# Side-chain substitutions in a minibinder for a bacterial ParB/Sulfiredoxin domain-containing protein

Target sequence: MPVIDLAWHLDLPFWANGGKPFKVRPSAVAADRSRYPAQWERTMAADLRFALHARTRSTGQVVILDGIHRLLKASILGWPTVNVRLLTEADLDDIAIAAPR

Starting binder, 73 residues: QYLSGEELKAFFLIQEYAWELLIENGDPEDSDEAEEKVREYAASLGFNFSDAFGLAEILDEVDDYVEYLQSLQ

This is the structural model for those sequences.
């Protein structure tokens, strides 16, 4: 899935600062790594082999539920695409009741 | 492993709600109000966050938990 179609997530203040959510835009971490060293280290440690998990809104827009650090890393590295797994309501139900193997 | 399947589903739903709230409101004028709404939604699912599972920590760290869970498949 093209990173550019997901990049809008990076400009919303989803991440926490000082234990308070909704304070930091992921793009701000990339722009000033010295201000956010822990988020930068988390981002650079992210493993892009693992698909991001997302759901499609009724509008058709894809919303990431898991993998914002992976998305930010891909953006920093200039990757054109990332692997995305689209989850349905049934997939969420299966996750909740899945037995260990 | 840090999350049960029920906890993981709840975290996906909470993440979705938090993103919907930001998408609809853009940059929330009062992040404390946004946090309160997300805490109320989580409570409706049966989850009351503590310091061990603090809301801010969970919203930021789900990426790592899901990567870990995928590595077990």
């Amino acid at each position: 899935m093209p990173v550019i179609d997901l990049a809008w997530h990076l400009d919303l203040p989803f991440w926490a600062n000082g234990g308070k959510p909704f304070k930091v835009r992921p793009s701000a971490v990339a722009a000033d790594r010295s201000r956010y060293p822990a988020q930068w280290e988390r981002t650079m440690a992210a493993d892009l082999r693992f698909a991001l998990h997302a759901r499609t809104r009724s509008t058709g827009q894809v919303v990431i539920l898991d993998g914002i650090h992976r998305l930010l890393k891909a953006s920093i590295l200039g990757w054109p695409t990332v692997n995305v797994r689209l989850l349905t309501e049934a997939d969420l139900d299966d996750i909740a009741i899945a037995a260990p193997r | 492993q840090y999350l049960s399947g029920e906890e993981l589903k709840a975290f996906f739903l909470i993440q979705e709600y938090a993103w919907e709230l930001l998408i609809e409101n853009g940059d929330p004028e009062d992040s404390d109000e946004a946090e309160e709404k997300v805490r109320e939604y989580a409570a409706s699912l049966g989850f009351n966050f503590s310091d061990a599972f603090g809301l801010a920590e969970i919203l930021d760290e789900v990426d790592d938990y899901v990567e870990y869970l995928q590595s077990l498949q």

The site on this ParB/Sulfiredoxin domain-containing protein combines hydrophobic residues with charged ones. Binder helix 1 lies across target Trp8, Leu12, Phe14, Leu65 and Ile95. Helix 2 meets the target loop around Phe22, and helix 3 reaches target Arg42, Phe50 and His53.

All structures and outcomes here are computed predictions, with no binding measurements behind them. Each mutant is built on, and compared with, the best design so far, called the working design.

## Q15V+A34K+V66A

Should I prioritize Q15V+A34K+V66A when choosing which binders to make?

Result: Yes; predicted binding rises, and this becomes the working design. Binder Val15 keeps glutamine's contacts with target Phe14 and Leu65, and may suit these nonpolar neighbors better. Binder Lys34 still touches target Phe22, while the smaller Ala66 trades target His53 and Asp66 for Phe50. No single substitution can take the credit.

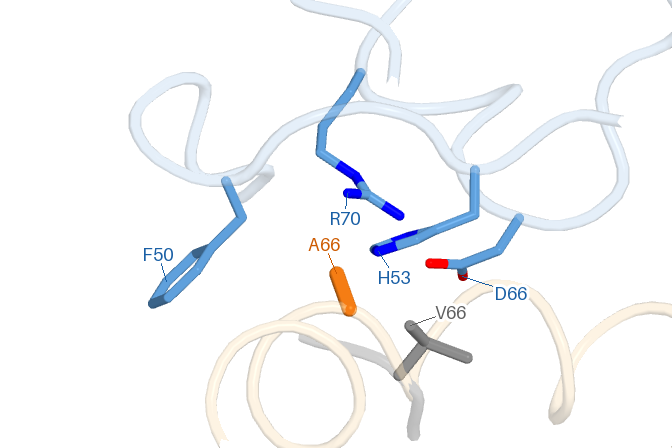
V66A with target Phe50, His53, Asp66 and Arg70, showing the old side chain in gray, the new in orange and target residues in blue. The close-ups each come from a single predicted structure, whose polar contacts are dashed; some don't hold up in repeat predictions, and the text doesn't count them.

## F11G+G26P+Y65T

What is the verdict on F11G+G26P+Y65T?

Result: Beneficial in the prediction, so all three carry forward. Binder Gly11 and Thr65, both helical, make no lasting target contact, and loop position 26 only grazes target Leu12, Pro13 and Arg25 before and after. These contacts leave the gain unexplained, though proline may stiffen the loop.

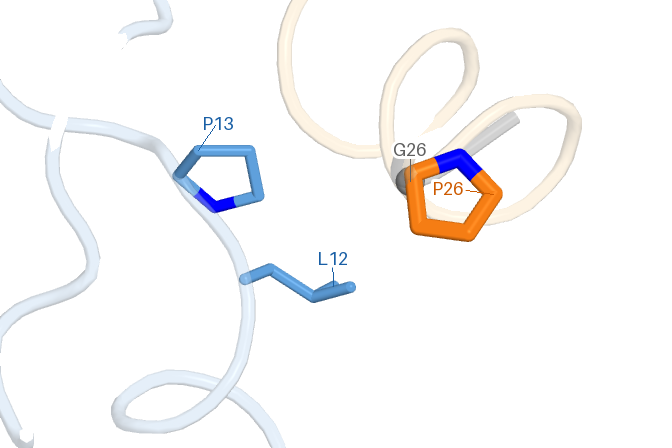
G26P beside target Leu12 and Pro13.

## P26A+P28G+E67P

Is P26A+P28G+E67P a gain, a loss or a wash?

Result: A predicted loss, so the working design stands. Binder Pro28 rests against target Pro13 and Lys23, with a backbone hydrogen bond to the latter; glycine keeps none of this. In helix 3, Pro67 loses glutamate's hydrogen bond to the target Asp47 backbone. A looser loop and a proline-strained helix could both contribute.

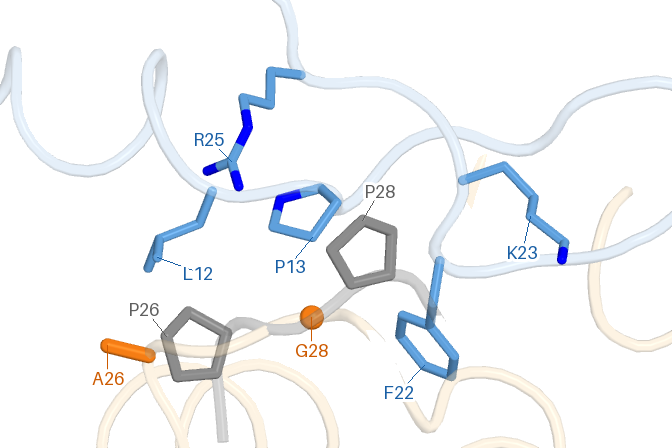
P28G and P26A near target Leu12, Pro13 and Lys23.

## V15L+D32S+Q70Y

Does V15L+D32S+Q70Y damage binding?

Result: It does; modelled binding suffers, and the mutant is dropped. Binder Leu15 keeps valine's partners, but Ser32 in helix 2 gives up the salt bridge to target Lys20. In helix 3, Tyr70 reaches target Arg85 and Ile95 while losing Phe50 and glutamine's hydrogen bond to the Ala51 backbone. Either polar loss may matter.

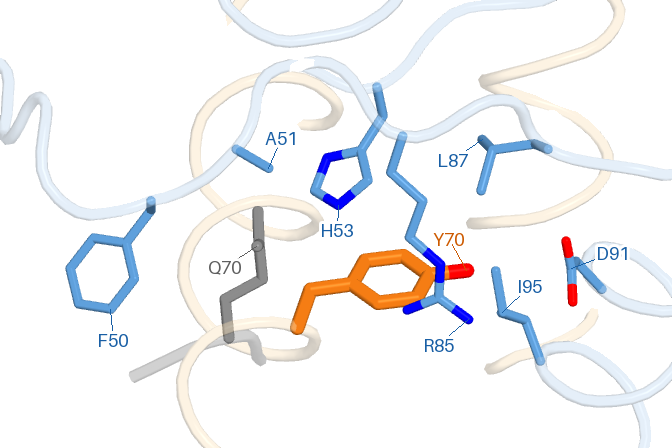
Q70Y among target Phe50, Ala51, His53, Arg85 and Ile95.

## W19R

Which binds more strongly, W19R or the working design?

Result: The working design is predicted to be stronger, and stays. Trp19, in binder helix 1, nestles among target Trp8, His9, Leu12, Phe14, Val63 and Ile68 and hydrogen-bonds to the Ile64 backbone. Arginine preserves that bond but packs against only Phe14 and Val63. A flexible, charged chain probably fills this largely nonpolar pocket poorly.

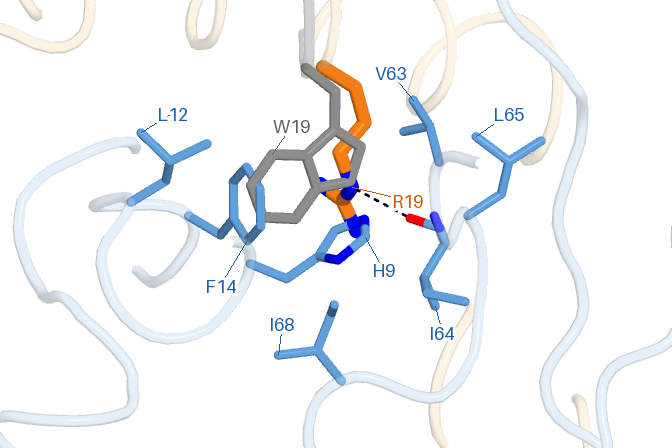
W19R with target His9, Leu12, Phe14, Val63, Ile64 and Ile68.

## L3V+E67F+Y68K

Does L3V+E67F+Y68K bind more tightly than the working design?

Result: No, it is predicted to bind less tightly and is set aside. Binder Phe67 still touches target Phe50, but its ring cannot replace glutamate's hydrogen bond to target Asp47. Binder Lys68 loses tyrosine's packing against target Pro100, and loop position 3 loses a marginal contact there. The individual costs cannot be separated.

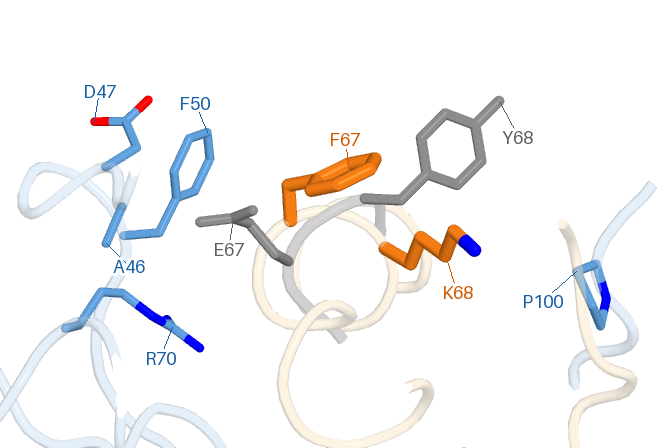
E67F and Y68K with target Asp47, Phe50 and Pro100.

## E20Q+A56R+D63E

Does E20Q+A56R+D63E deserve priority?

Result: Not particularly; predicted binding is about unchanged, and the working design stays. Binder Gln20 loses helix 1's salt bridge to target Arg57. In helix 3, Arg56 meets target Ala16, and the longer Glu63 exchanges a like-charge neighbor, target Asp66, for a salt bridge to target Arg42. Gains and losses may cancel.

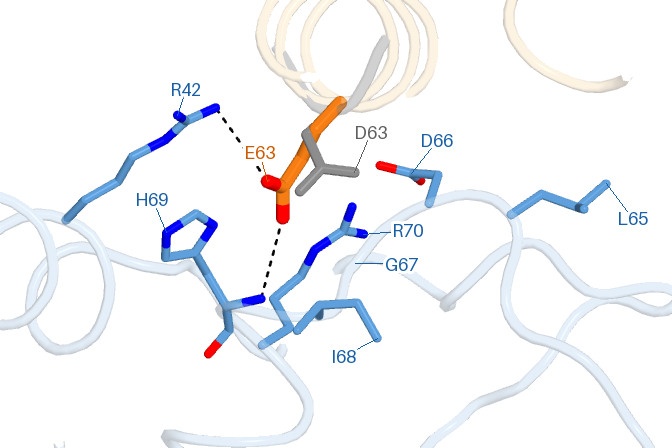
D63E near target Arg42, Asp66, Gly67 and His69.

## E16Q+S31K+L59Y

What is the verdict on E16Q+S31K+L59Y?

Result: Neutral as modelled, so nothing carries forward. Binder Gln16 replaces a salt bridge to target Arg55 with a hydrogen bond and packing, perhaps compensating for the lost charge. Binder Lys31 shifts from target Phe22 to Lys23, and binder Tyr59 keeps target Phe14 but leaves Phe22.

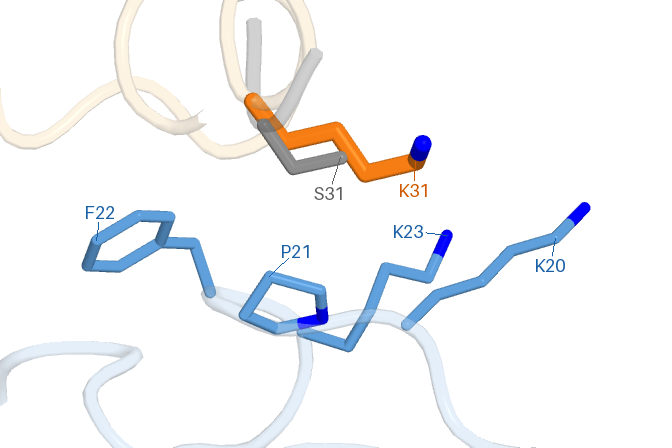
S31K beside target Lys20, Pro21, Phe22 and Lys23.

## I23F

A quick check on I23F: gain, loss or wash?

Result: A predicted wash, so isoleucine remains. Phenylalanine at this helix 1 position keeps the contact with target Trp8 and loses the one with target Arg57. The larger hydrophobic side chain seems to fit without adding anything.

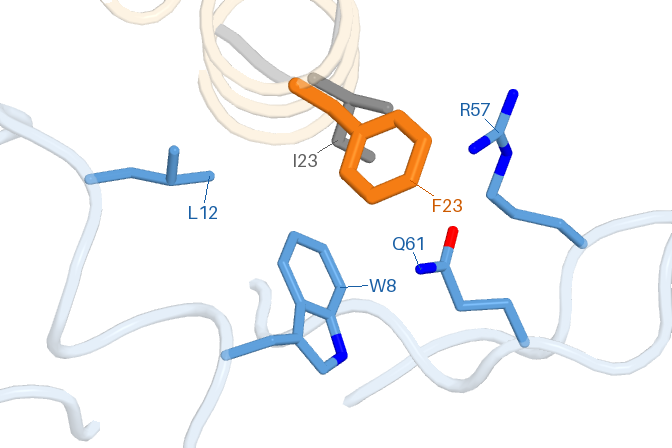
I23F with target Trp8, Leu12, Arg57 and Gln61.

## S4T+F49I

Does S4T+F49I damage binding?

Result: It doesn't; computed binding improves, and both substitutions join the working design. Both lie in binder loops. Thr4, like serine, only brushes target Ala99 and Pro100, and position 49 has no stable target contact either way. The contacts do not explain the gain.

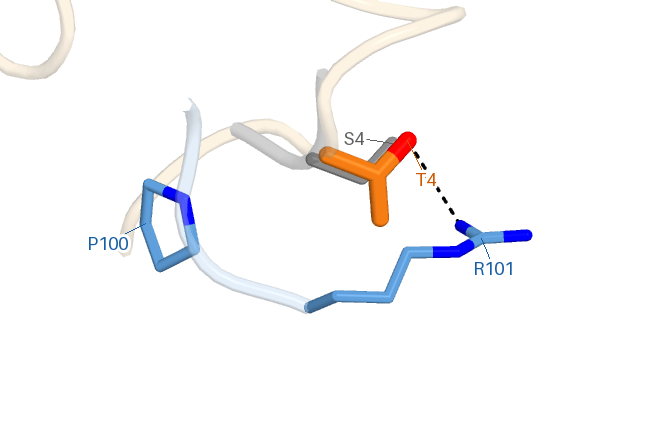
S4T near target Pro100 and Arg101.

## K34M+L69F+Q70T

How does K34M+L69F+Q70T rank against the working design?

Result: The working design is predicted to bind far more strongly, and is retained. Binder Met34 keeps target Phe22, and binder Phe69 keeps target Ala99 and Pro100. Binder Thr70 loses target His53 and the hydrogen bond to target Ala51. Threonine may be too short to reach them, although its effect is not isolated.

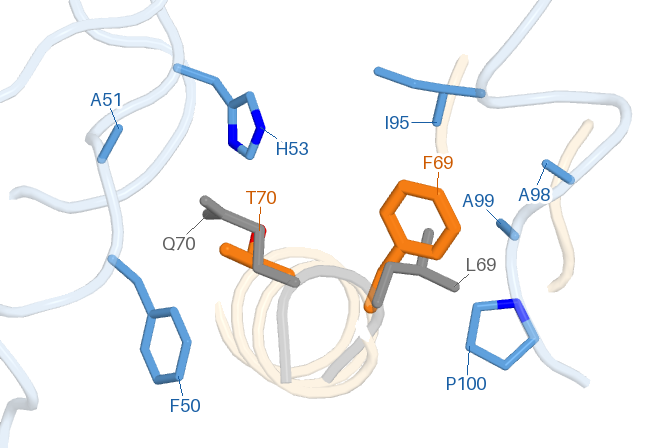
Q70T and L69F with target Phe50, Ala51, His53, Ala99 and Pro100.

## Y17E

Does Y17E bind more tightly than the working design?

Result: Yes, it is predicted to bind more tightly, and it becomes the working design. Neither side chain at this helix 1 position holds a target contact, so the benefit is presumably indirect. Binder Asp63 gains a salt bridge to target Arg70, but how position 17 would cause that is unclear.

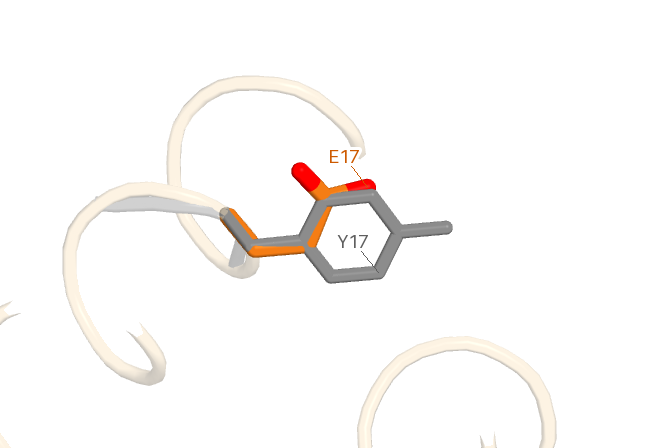
Y17E, with no target residue close enough to draw.

## E35A+A52D+F53Y

Should I prioritize E35A+A52D+F53Y?

Result: There is no particular reason to; expected binding is about the same, and the mutant is not adopted. Ala35 in binder helix 2 loses target Pro21. In helix 3, Asp52 picks up that proline and a salt bridge to target Lys20, while Tyr53 meets target Gly19. The hold on this loop seems merely redistributed.

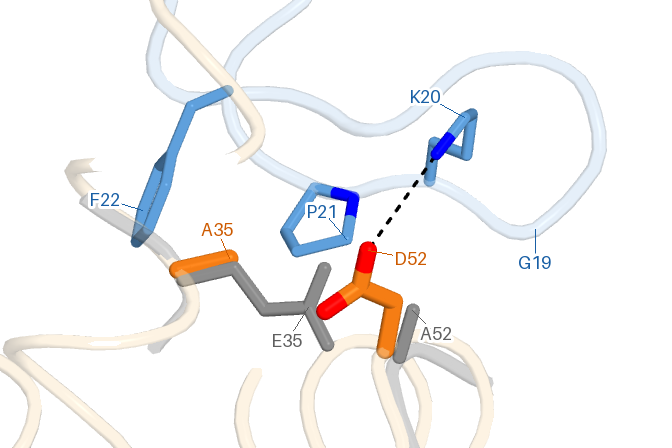
A52D and E35A beside target Gly19, Lys20, Pro21 and Phe22.

## A18Y+E20Q+L22M

What is the verdict on A18Y+E20Q+L22M?

Result: Detrimental to predicted binding, so none is kept. In binder helix 1, Leu22 spans target Leu12, Pro13, Phe14 and Phe22, whereas methionine retains only Leu12. Binder Tyr18 adds target Phe14 and a hydrogen bond to the target Pro13 backbone, possibly crowding position 22 one turn away. Binder Gln20 swaps the salt bridge with target Arg57 for a hydrogen bond.

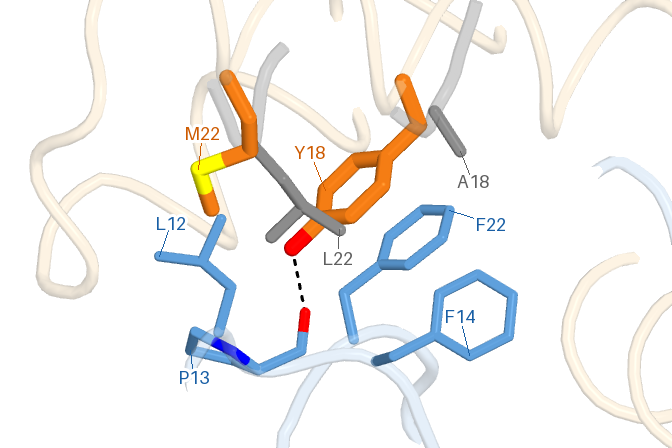
L22M and A18Y with target Leu12, Pro13, Phe14 and Phe22.

## W19F+A56V

Is W19F+A56V a gain, a loss or a wash?

Result: A computed loss, leaving the working design in place. Binder Phe19 keeps most of the pocket contacts but loses target Trp8 and, lacking tryptophan's ring NH, the hydrogen bond to target Ile64. Binder Val56 packs more closely against target Ala16 and Pro21. Given W19R, losing tryptophan is the likelier cause.

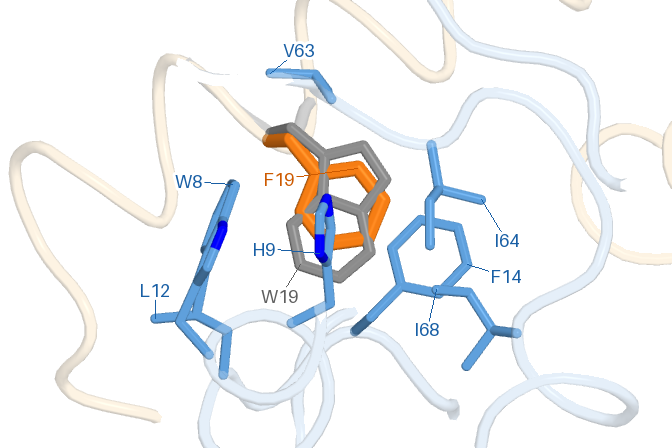
W19F among target Trp8, His9, Leu12, Phe14, Val63, Ile64 and Ile68.

## P26G+S31G+L59F

Does P26G+S31G+L59F damage binding?

Result: It does; predicted binding suffers badly, and the mutant is discarded. Binder position 26 stays peripheral, Gly31 loosens its contact with target Phe22, and binder Phe59 adds target Phe14. Elsewhere, the hydrogen bond to target Lys23 and the salt bridge to target Arg70 disappear. The glycines may make the loop and helix 2 too flexible, though Phe59 could also contribute.

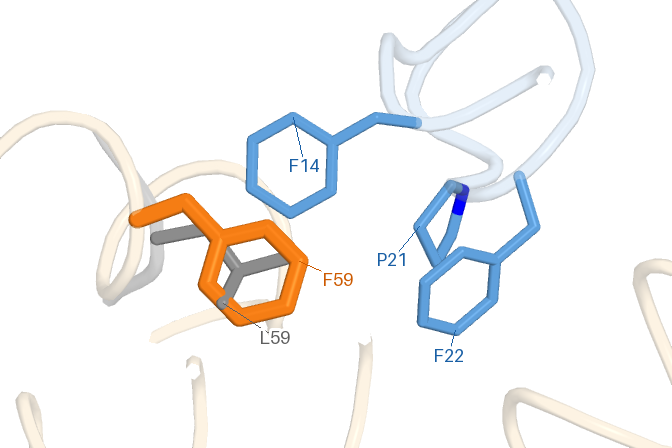
L59F near target Phe14, Pro21 and Phe22.

## The overall best design

Final sequence: QYLTGEELKAGFLIVEEAWELLIENPDPEDSDEKEEKVREYAASLGFNISDAFGLAEILDEVDDTAEYLQSLQ

The best design carries S4T+F11G+Q15V+Y17E+G26P+A34K+F49I+Y65T+V66A. It is predicted to bind far better than the starting binder, and its interface is modelled with confidence.

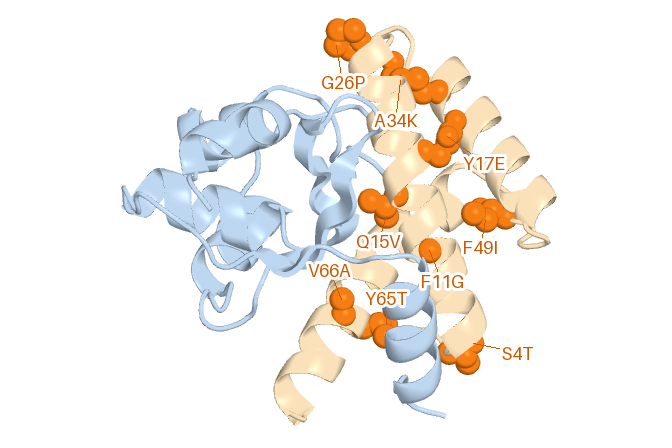
The final complex, with the target pale blue, the binder pale orange and side chains that differ from the start as orange spheres.

## What this target wants from a binder

The predictions favor a hydrophobic face on binder helix 1, centered on Trp19, which supplies both broad packing and a hydrogen bond. Binder Phe12, Val15, Ala18 and Leu22 extend that face, and position 23 accepts isoleucine or phenylalanine. Binder Val38, Leu55 and Leu59 provide nonpolar cover for target Phe22.

Around this core, the favored binder has prolines at 26 and 28, Tyr68 against target Pro100, and Gln70 reaching the target Ala51 backbone, although the evidence for each comes from combined substitutions. Acidic binder residues pair with target Arg55 (position 16), Arg57 (20), Lys20 (32), Arg42 (60 and 64) and Arg70 (63), and some mutants that rearrange such pairs come out even.

The predictions argue against replacing binder Trp19, and against combinations that put glycine in or near the 26–28 loop, strip away Leu22's packing, or replace Glu67 or Gln70. They also favor exploring positions with little direct target contact, where several of the gains arise.